An aspartate on a helix of sugar fermentation stimulation protein B, from Gammaproteobacteria, lay at the centre of the site that this nanobody was modelled against. All structures and binding effects described here came from a structure prediction model, so they are plausible estimates rather than measurements.

Target sequence: MSTLESAKKSQKESDWHRADIVAALHKQGWSLRRLSLHHGYKSAGALKNALDRPWPKGQKIIADAIGISPDEIWPTRYHKAFSGEWN

Starting nanobody: QVQLQESGGGLVQAGGSLRLSCTTSGRTSNLSVLSWFRQAPGEEREFVGAIGRFSGSTYYADSVKGRFTISRDNAKNTFYLQMNSLKTEDTAVYYCAAARRTTGYDRPEAYDYWGQGTQVTVSS

The predicted pose of the binder on its target:
């Protein structure tokens, strides 16, 4: 929590580091592999693609699992809009 | 801090349809999952289905898959359970619930907030 709060407080322009995303998932009882298969993807590695590049659906799935809005996790991917729902 | 209120319960014939609503209010910004549970007399609360707040992904108990659909209207702060092809074993008090995290979303103890429930009775 404090590491996530510090990252959030420090810069709205800075995406979470992938290690912090994975750790936050694990603290919620998820892994990217299990979450990928849970959502019906053929590959257990599918949701890792959301860490590498913009993919709105994958980002929202990860955000649900963490319990933090996708625009807080990846501010740079949502920089042009500031609504709670992504366009 | 979060209030949930169900509506739309009632009596319906087997094979019929009914739509339940759950209106959310208060500090809803931290919620990650919204769900429906049901409880028949003498039974424990049973998971019915859930919807992820950001993805809109839906999850259903096997007993209701293909018959029940969860949807959400963010503008109205309301989510719905559309129940089709109702059976007498669907008779229960239906509760909406909300949680800040998705771990264990199919278990009642994962949920921070609960509605008061609405009765659904399916007659043969």
């Amino acid at each position: 929590m404090s590491t996530l709060e510090s990252a959030k407080k420090s810069q709205k322009e800075s995406d979470w580091h992938r290690a912090d995303i994975v750790a936050a998932l694990h603290k919620q009882g998820w892994s990217l592999r299990r979450l990928s298969l849970h959502h019906g993807y053929k590959s257990a590695g599918a949701l890792k693609n959301a860490l590498d590049r913009p993919w709105p659906k994958g980002q929202k799935i990860i955000a649900d699992a963490i319990g933090i809005s996708p625009d807080e996790i990846w501010p740079t991917r949502y920089h042009k809009a500031f609504s709670g729902e992504w366009n | 801090q979060v209030q949930l209120q169900e509506s739309g319960g009632g009596l319906v014939q087997a094979g019929g349809s009914l739509r339940l609503s759950c209106t959310t209010s208060g500090r809803t910004s931290n919620l990650s999952v919204l769900s429906w549970f049901r409880q028949a007399p003498g039974e424990e609360r049973e998971f019915v289905g859930a919807i992820g707040r950001f993805s809109g992904s839906t999850y259903y108990a096997d007993s209701v898959k293909g018959r029940f659909t969860i949807s959400r209207d963010n503008a109205k702060n309301t989510f719905y359970l559309q129940m089709n092809s109702l059976k007498t074993e669907d008779t229960a008090v239906y509760y909406c619930a909300a949680a800040r995290r998705t771990t264990g979303y199919d278990r009642p103890e994962a949920y921070d907030y609960w509605g008061q429930g609405t009765q659904v009775t399916v007659s043969s």

Residues are numbered sequentially along each chain, not by an antibody scheme. In the starting design that aspartate, target Asp64, formed hydrogen bonds with the backbone of Arg53, Phe54 and Ser55 in the binder's CDR2 loop, while binder Tyr59 bonded to target His39. The CDR3 loop met target Gln28, Trp30, His38 and Asp64. Each mutant was made from the best design so far and compared with it.

Ser55Glu ranked lower than the starting design. The serine had rested against target Lys60 and Ile61 and bonded to Asp64 through both its backbone and its side chain. The mutant could not be placed reliably on the target, plausibly because glutamate brought extra length and a negative charge up against the aspartate.

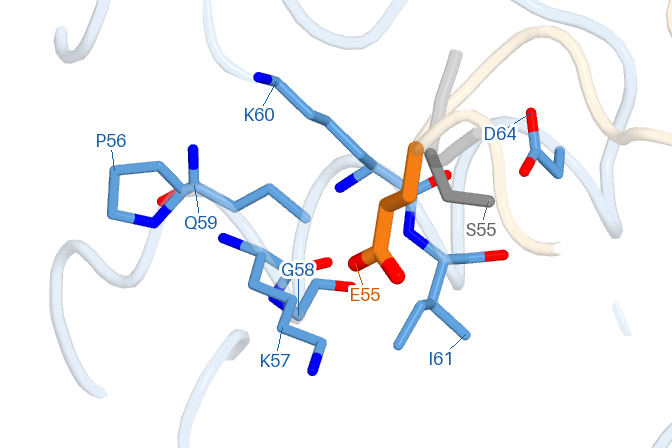
Ser55Glu laid onto the earlier pose, with the old side chain in gray, the new one in orange, and target residues including Lys60, Ile61 and Asp64 in blue. Only one of the repeated predictions is pictured each time, with dashes for its possible hydrogen bonds; the description keeps to bonds found in a majority of the models.

Tyr105Leu, in CDR3, decreased predicted affinity. The tyrosine had lain against target His38, and with leucine the binding arrangement became uncertain. Leucine is hydrophobic but has neither a flat ring nor a hydroxyl, either of which may matter beside a histidine.

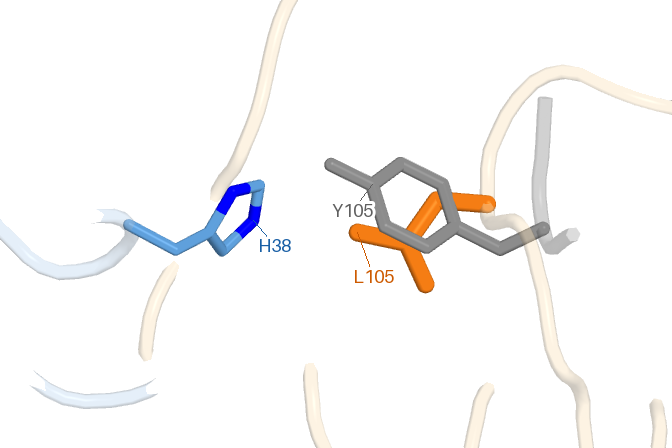
Tyr105Leu beside target His38.

The CDR2 mutant Gly52Asp was predicted to bind worse. Glycine had only grazed target Asp64, and the mutant gave no dependable model of the complex. An aspartate here probably crowded the loop, repelled Asp64, or both.

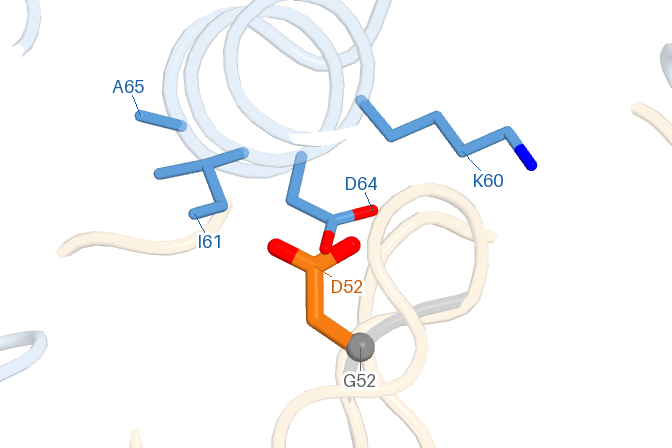
Gly52Asp overlaid on the earlier pose, with target Lys60, Ile61, Asp64 and Ala65.

With Ser57Gly, also in CDR2, the design ranked lower. The serine had made only marginal contact with target His39, so lost contacts hardly explain why the mutant had no well-defined position. Glycine may have left the loop too flexible or removed useful bulk.

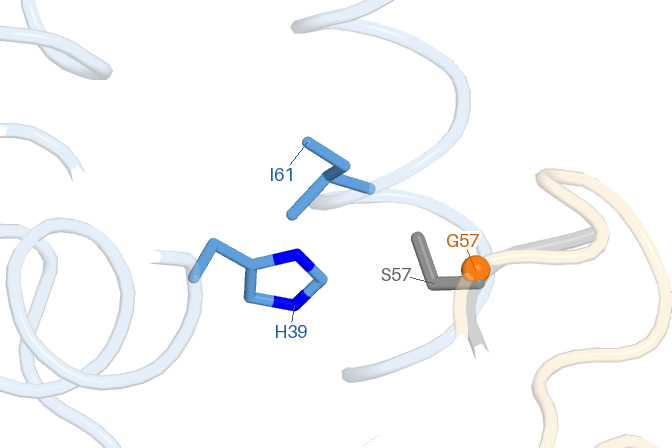
Ser57Gly near target His39 and Ile61.

Thr103Tyr, in CDR3, increased predicted affinity and was carried forward. Threonine had formed a hydrogen bond to the backbone of target Gln28, whereas tyrosine lay against Gln28 and Gly29. Binder Leu34 and Arg53 also gained contact with target Trp86. A glycine leaves its backbone exposed, and covering that surface with a ring may have been worth more than the lost bond.

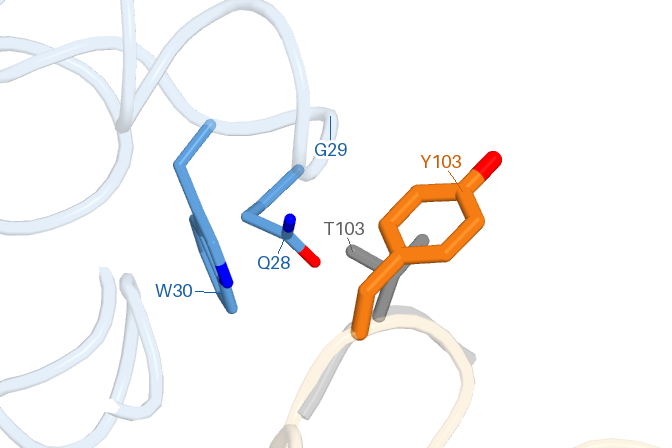
Thr103Tyr with target Gln28, Gly29 and Trp30.

Tyr103Arg ranked lower than the new tyrosine design. Where the ring had covered target Gln28 and Gly29, no convincing interface remained. A flexible, charged chain is probably a poor replacement for a flat ring, and nearby target Arg34 may have repelled it.

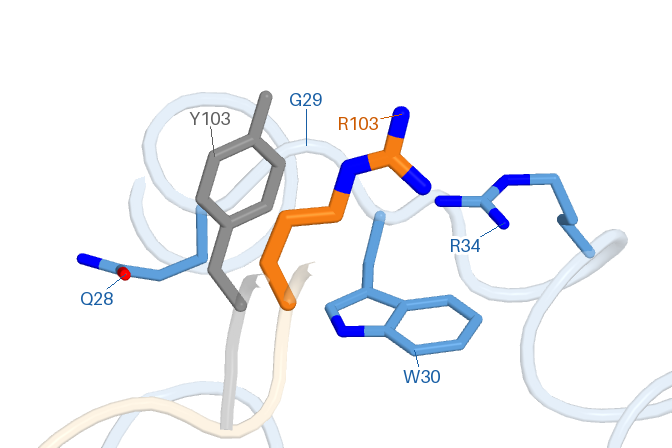
Tyr103Arg with target Gln28, Gly29, Trp30 and Arg34.

Arg101Gly, in CDR3, was predicted to bind far better and became the best design so far. Arginine had leaned on target Gln28, while glycine only brushed Gln28 and the stretch from Asp64 to Gly67. The gains appeared elsewhere: binder Ser32 met target Asp64, and binder Arg100 bonded to the backbone of target Ile66 and settled against Gly67. Removing a bulky side chain apparently let its neighbours come closer.

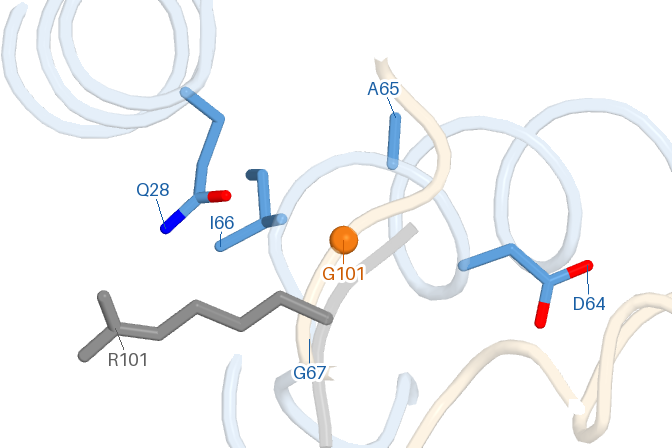
Arg101Gly with target Gln28 and Asp64 through Gly67.

Arg53Leu left predicted affinity about the same and was not kept. This CDR2 position bonded to target Asp64 through its backbone, which leucine did as well, and that likely explains the tolerance. Binder Arg100 shifted its hydrogen bond from the backbone of target Ile66 to that of Gly67.

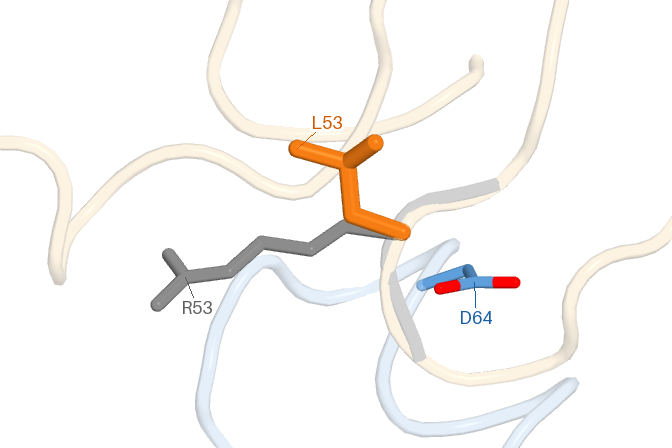
Arg53Leu beside target Asp64.

Gly52Arg ranked far lower. The glycine had sat just within reach of target Asp64, and with arginine the nanobody found no reliable placement, although the charges were complementary. Since both an acidic and a basic residue did worse here, lack of room or a need for glycine's backbone freedom is a likelier explanation than charge alone.

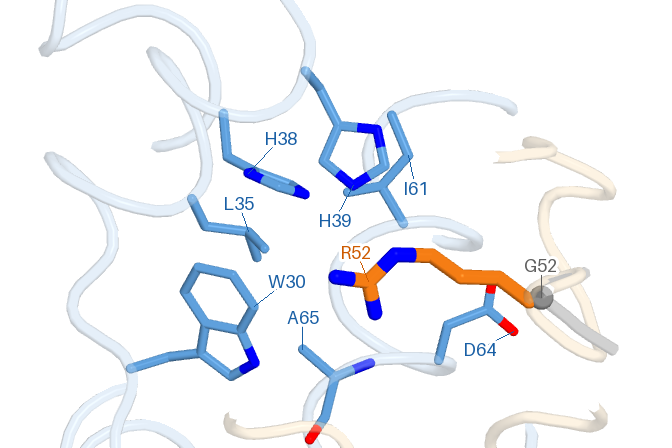
Gly52Arg laid onto the earlier pose, among target residues including Trp30, His39, Ile61 and Asp64.

Predicted affinity decreased sharply with Thr102Phe in CDR3. Threonine had bonded to target Trp30 while fitting against Asp64 and Ala65. Phenylalanine touched Trp30 and Ala65 but gave up the bond and the Asp64 contact. Binder Arg100 also lost its bond to target Ile66, although binder Tyr59 gained contact with His38. The ring seems to have been too large, too nonpolar, or both.

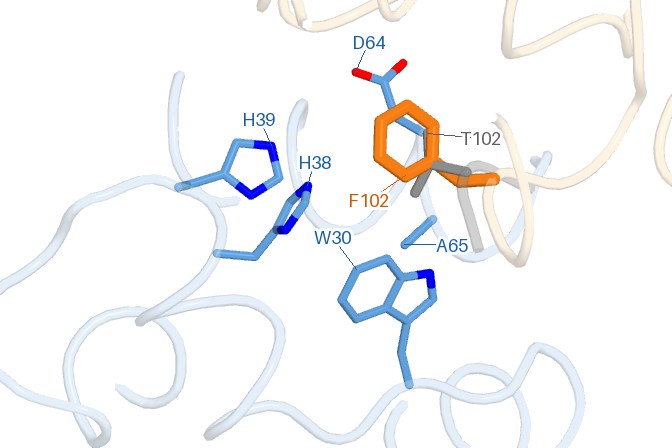
Thr102Phe with target Trp30, His38, His39, Asp64 and Ala65.

Gly101Asn was predicted to bind much worse. Asparagine added a hydrogen bond to target Gln28, and binder Tyr59 and Tyr103 reached target His38 and Arg34, respectively. However, binder Arg100 lost its hold on Ile66 and Gly67, and binder Thr102 came away from Ala65. As with arginine, a side chain at 101 appeared to engage Gln28 at the expense of more valuable neighbouring contacts.

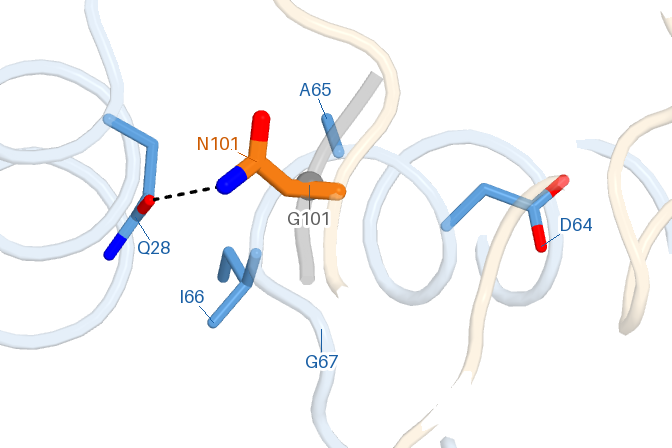
Gly101Asn with target Gln28 and Asp64 through Gly67.

Tyr103Asp ranked far below the best design so far, in which the tyrosine lay over target Gly29 and Trp30. No trustworthy complex emerged for the mutant. Tyrosine had now outranked threonine, arginine and aspartate, suggesting that this patch suits a broad, uncharged side chain.

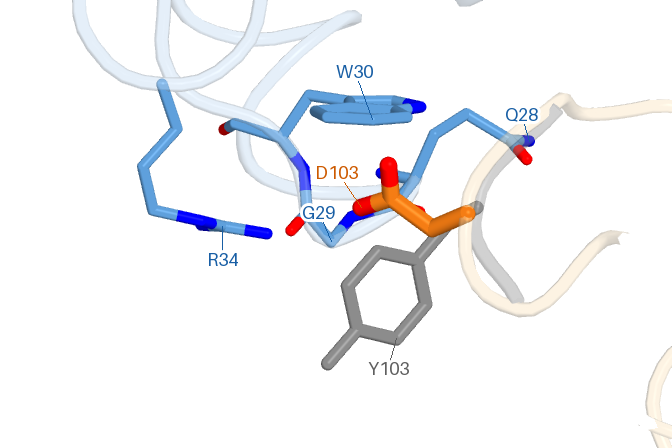
Tyr103Asp overlaid on the earlier pose, with target Gln28, Gly29, Trp30 and Arg34.

Phe54Asn caused a large decrease in predicted affinity. This CDR2 ring had nestled among target Lys60, Ala63, Asp64, Ile68, Ser69 and Pro70, where a helix runs into a loop. With asparagine the nanobody's position became uncertain, presumably because a small polar side chain could not fill that space.

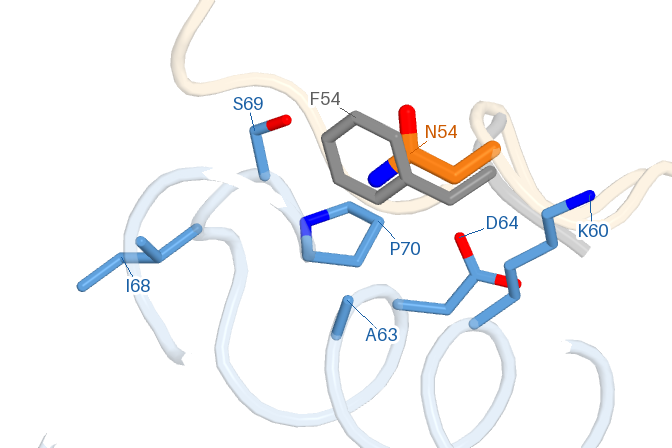
Phe54Asn laid onto the earlier pose, with target Lys60, Ala63, Asp64 and Ile68 through Pro70.

Ser57Ile ranked higher, and the substitution was kept. Serine had scarcely reached target His39 and Ile61, whereas isoleucine pressed against both, while binder Ser55 gave up its own contact with Ile61. Together with the lower rank of glycine, this suggests a gap that a larger hydrophobic side chain could fill.

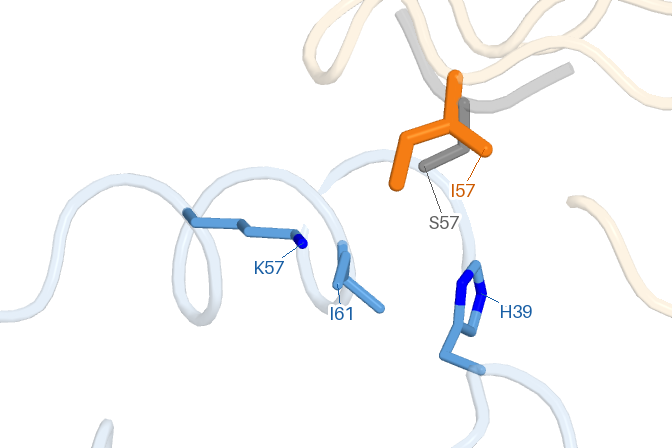
Ser57Ile with target His39, Lys57 and Ile61.

The Thr102Val mutant was predicted to bind far worse. Valine still touched target Trp30, Asp64 and Ala65, but the hydrogen bond to Trp30 and a backbone-to-backbone bond with Asp64 were gone. Valine has nearly the shape of threonine, with a methyl in place of the hydroxyl, so this comparison points to the hydroxyl more clearly than phenylalanine did.

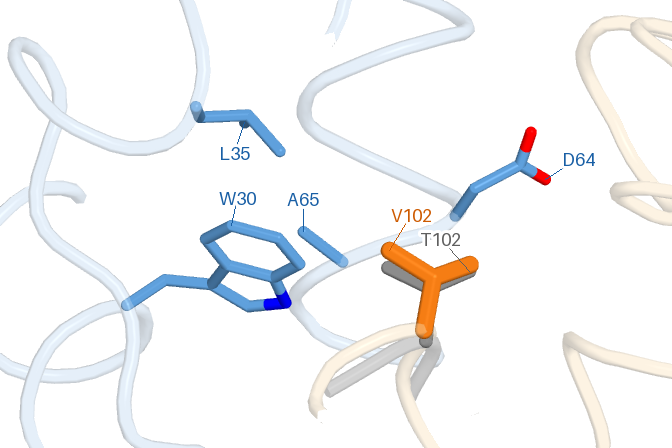
Thr102Val with target Trp30, Leu35, Asp64 and Ala65.

Tyr59Val, in CDR2, decreased predicted affinity. Tyrosine had both touched and hydrogen-bonded to target His39, while valine made no lasting contact, probably because it was too short. The backbone bond between binder Thr102 and target Asp64 also disappeared, as did the bond from binder Tyr105 to target His38.

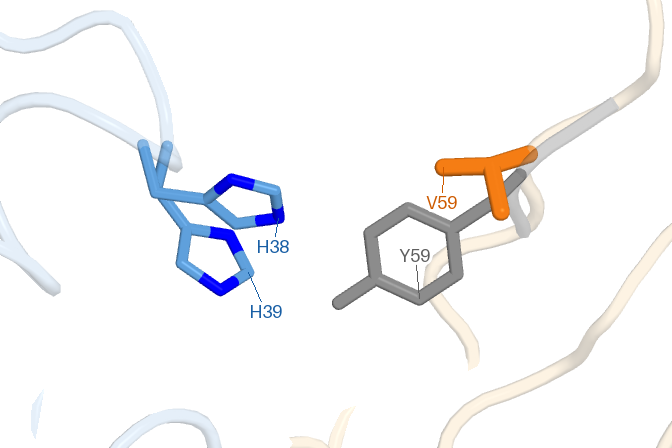
Tyr59Val beside target His38 and His39.

The best design overall was Ser57Ile + Arg101Gly + Thr103Tyr. It ranked far higher than the start, and its interface was predicted with confidence.

Final nanobody: QVQLQESGGGLVQAGGSLRLSCTTSGRTSNLSVLSWFRQAPGEEREFVGAIGRFSGITYYADSVKGRFTISRDNAKNTFYLQMNSLKTEDTAVYYCAAARGTYGYDRPEAYDYWGQGTQVTVSS

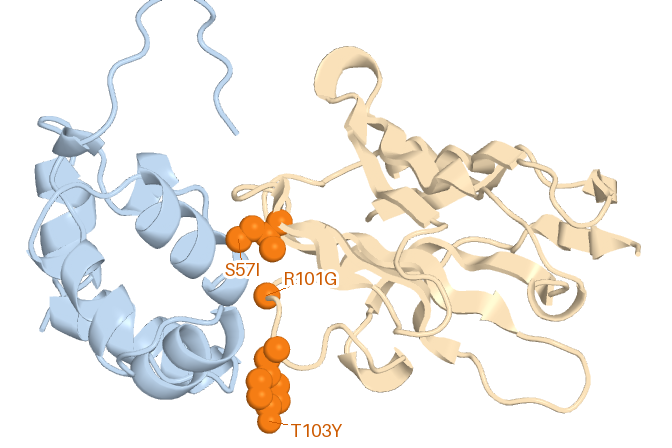
The whole final complex, with the target in pale blue, the binder in pale orange, and side chains that differ from the start as orange spheres.

The predictions favored a binder that surrounded target Asp64 with hydrogen bonds, from the backbone of binder positions 53 to 55 and 102 and from the side chains of Ser32 and Ser55. Around that centre, they favored an aromatic ring at 54 between the target's helix and loop, a hydrophobic side chain at 57 against His39 and Ile61, and a threonine hydroxyl at 102 for Trp30. Binder tyrosines suited the rest of the site: 59 at target His39, 103 over Gly29 and Trp30, and 105 at His38.

Glycine was preferred at binder positions 52 and 101, the latter apparently letting Arg100 reach the target backbone, while position 53 accepted either arginine or leucine. The changes to avoid, on these predictions, were adding side chains at those glycines, placing charge at 55 or 103, removing the hydroxyl at 102, and trading the interface's aromatic rings for smaller side chains.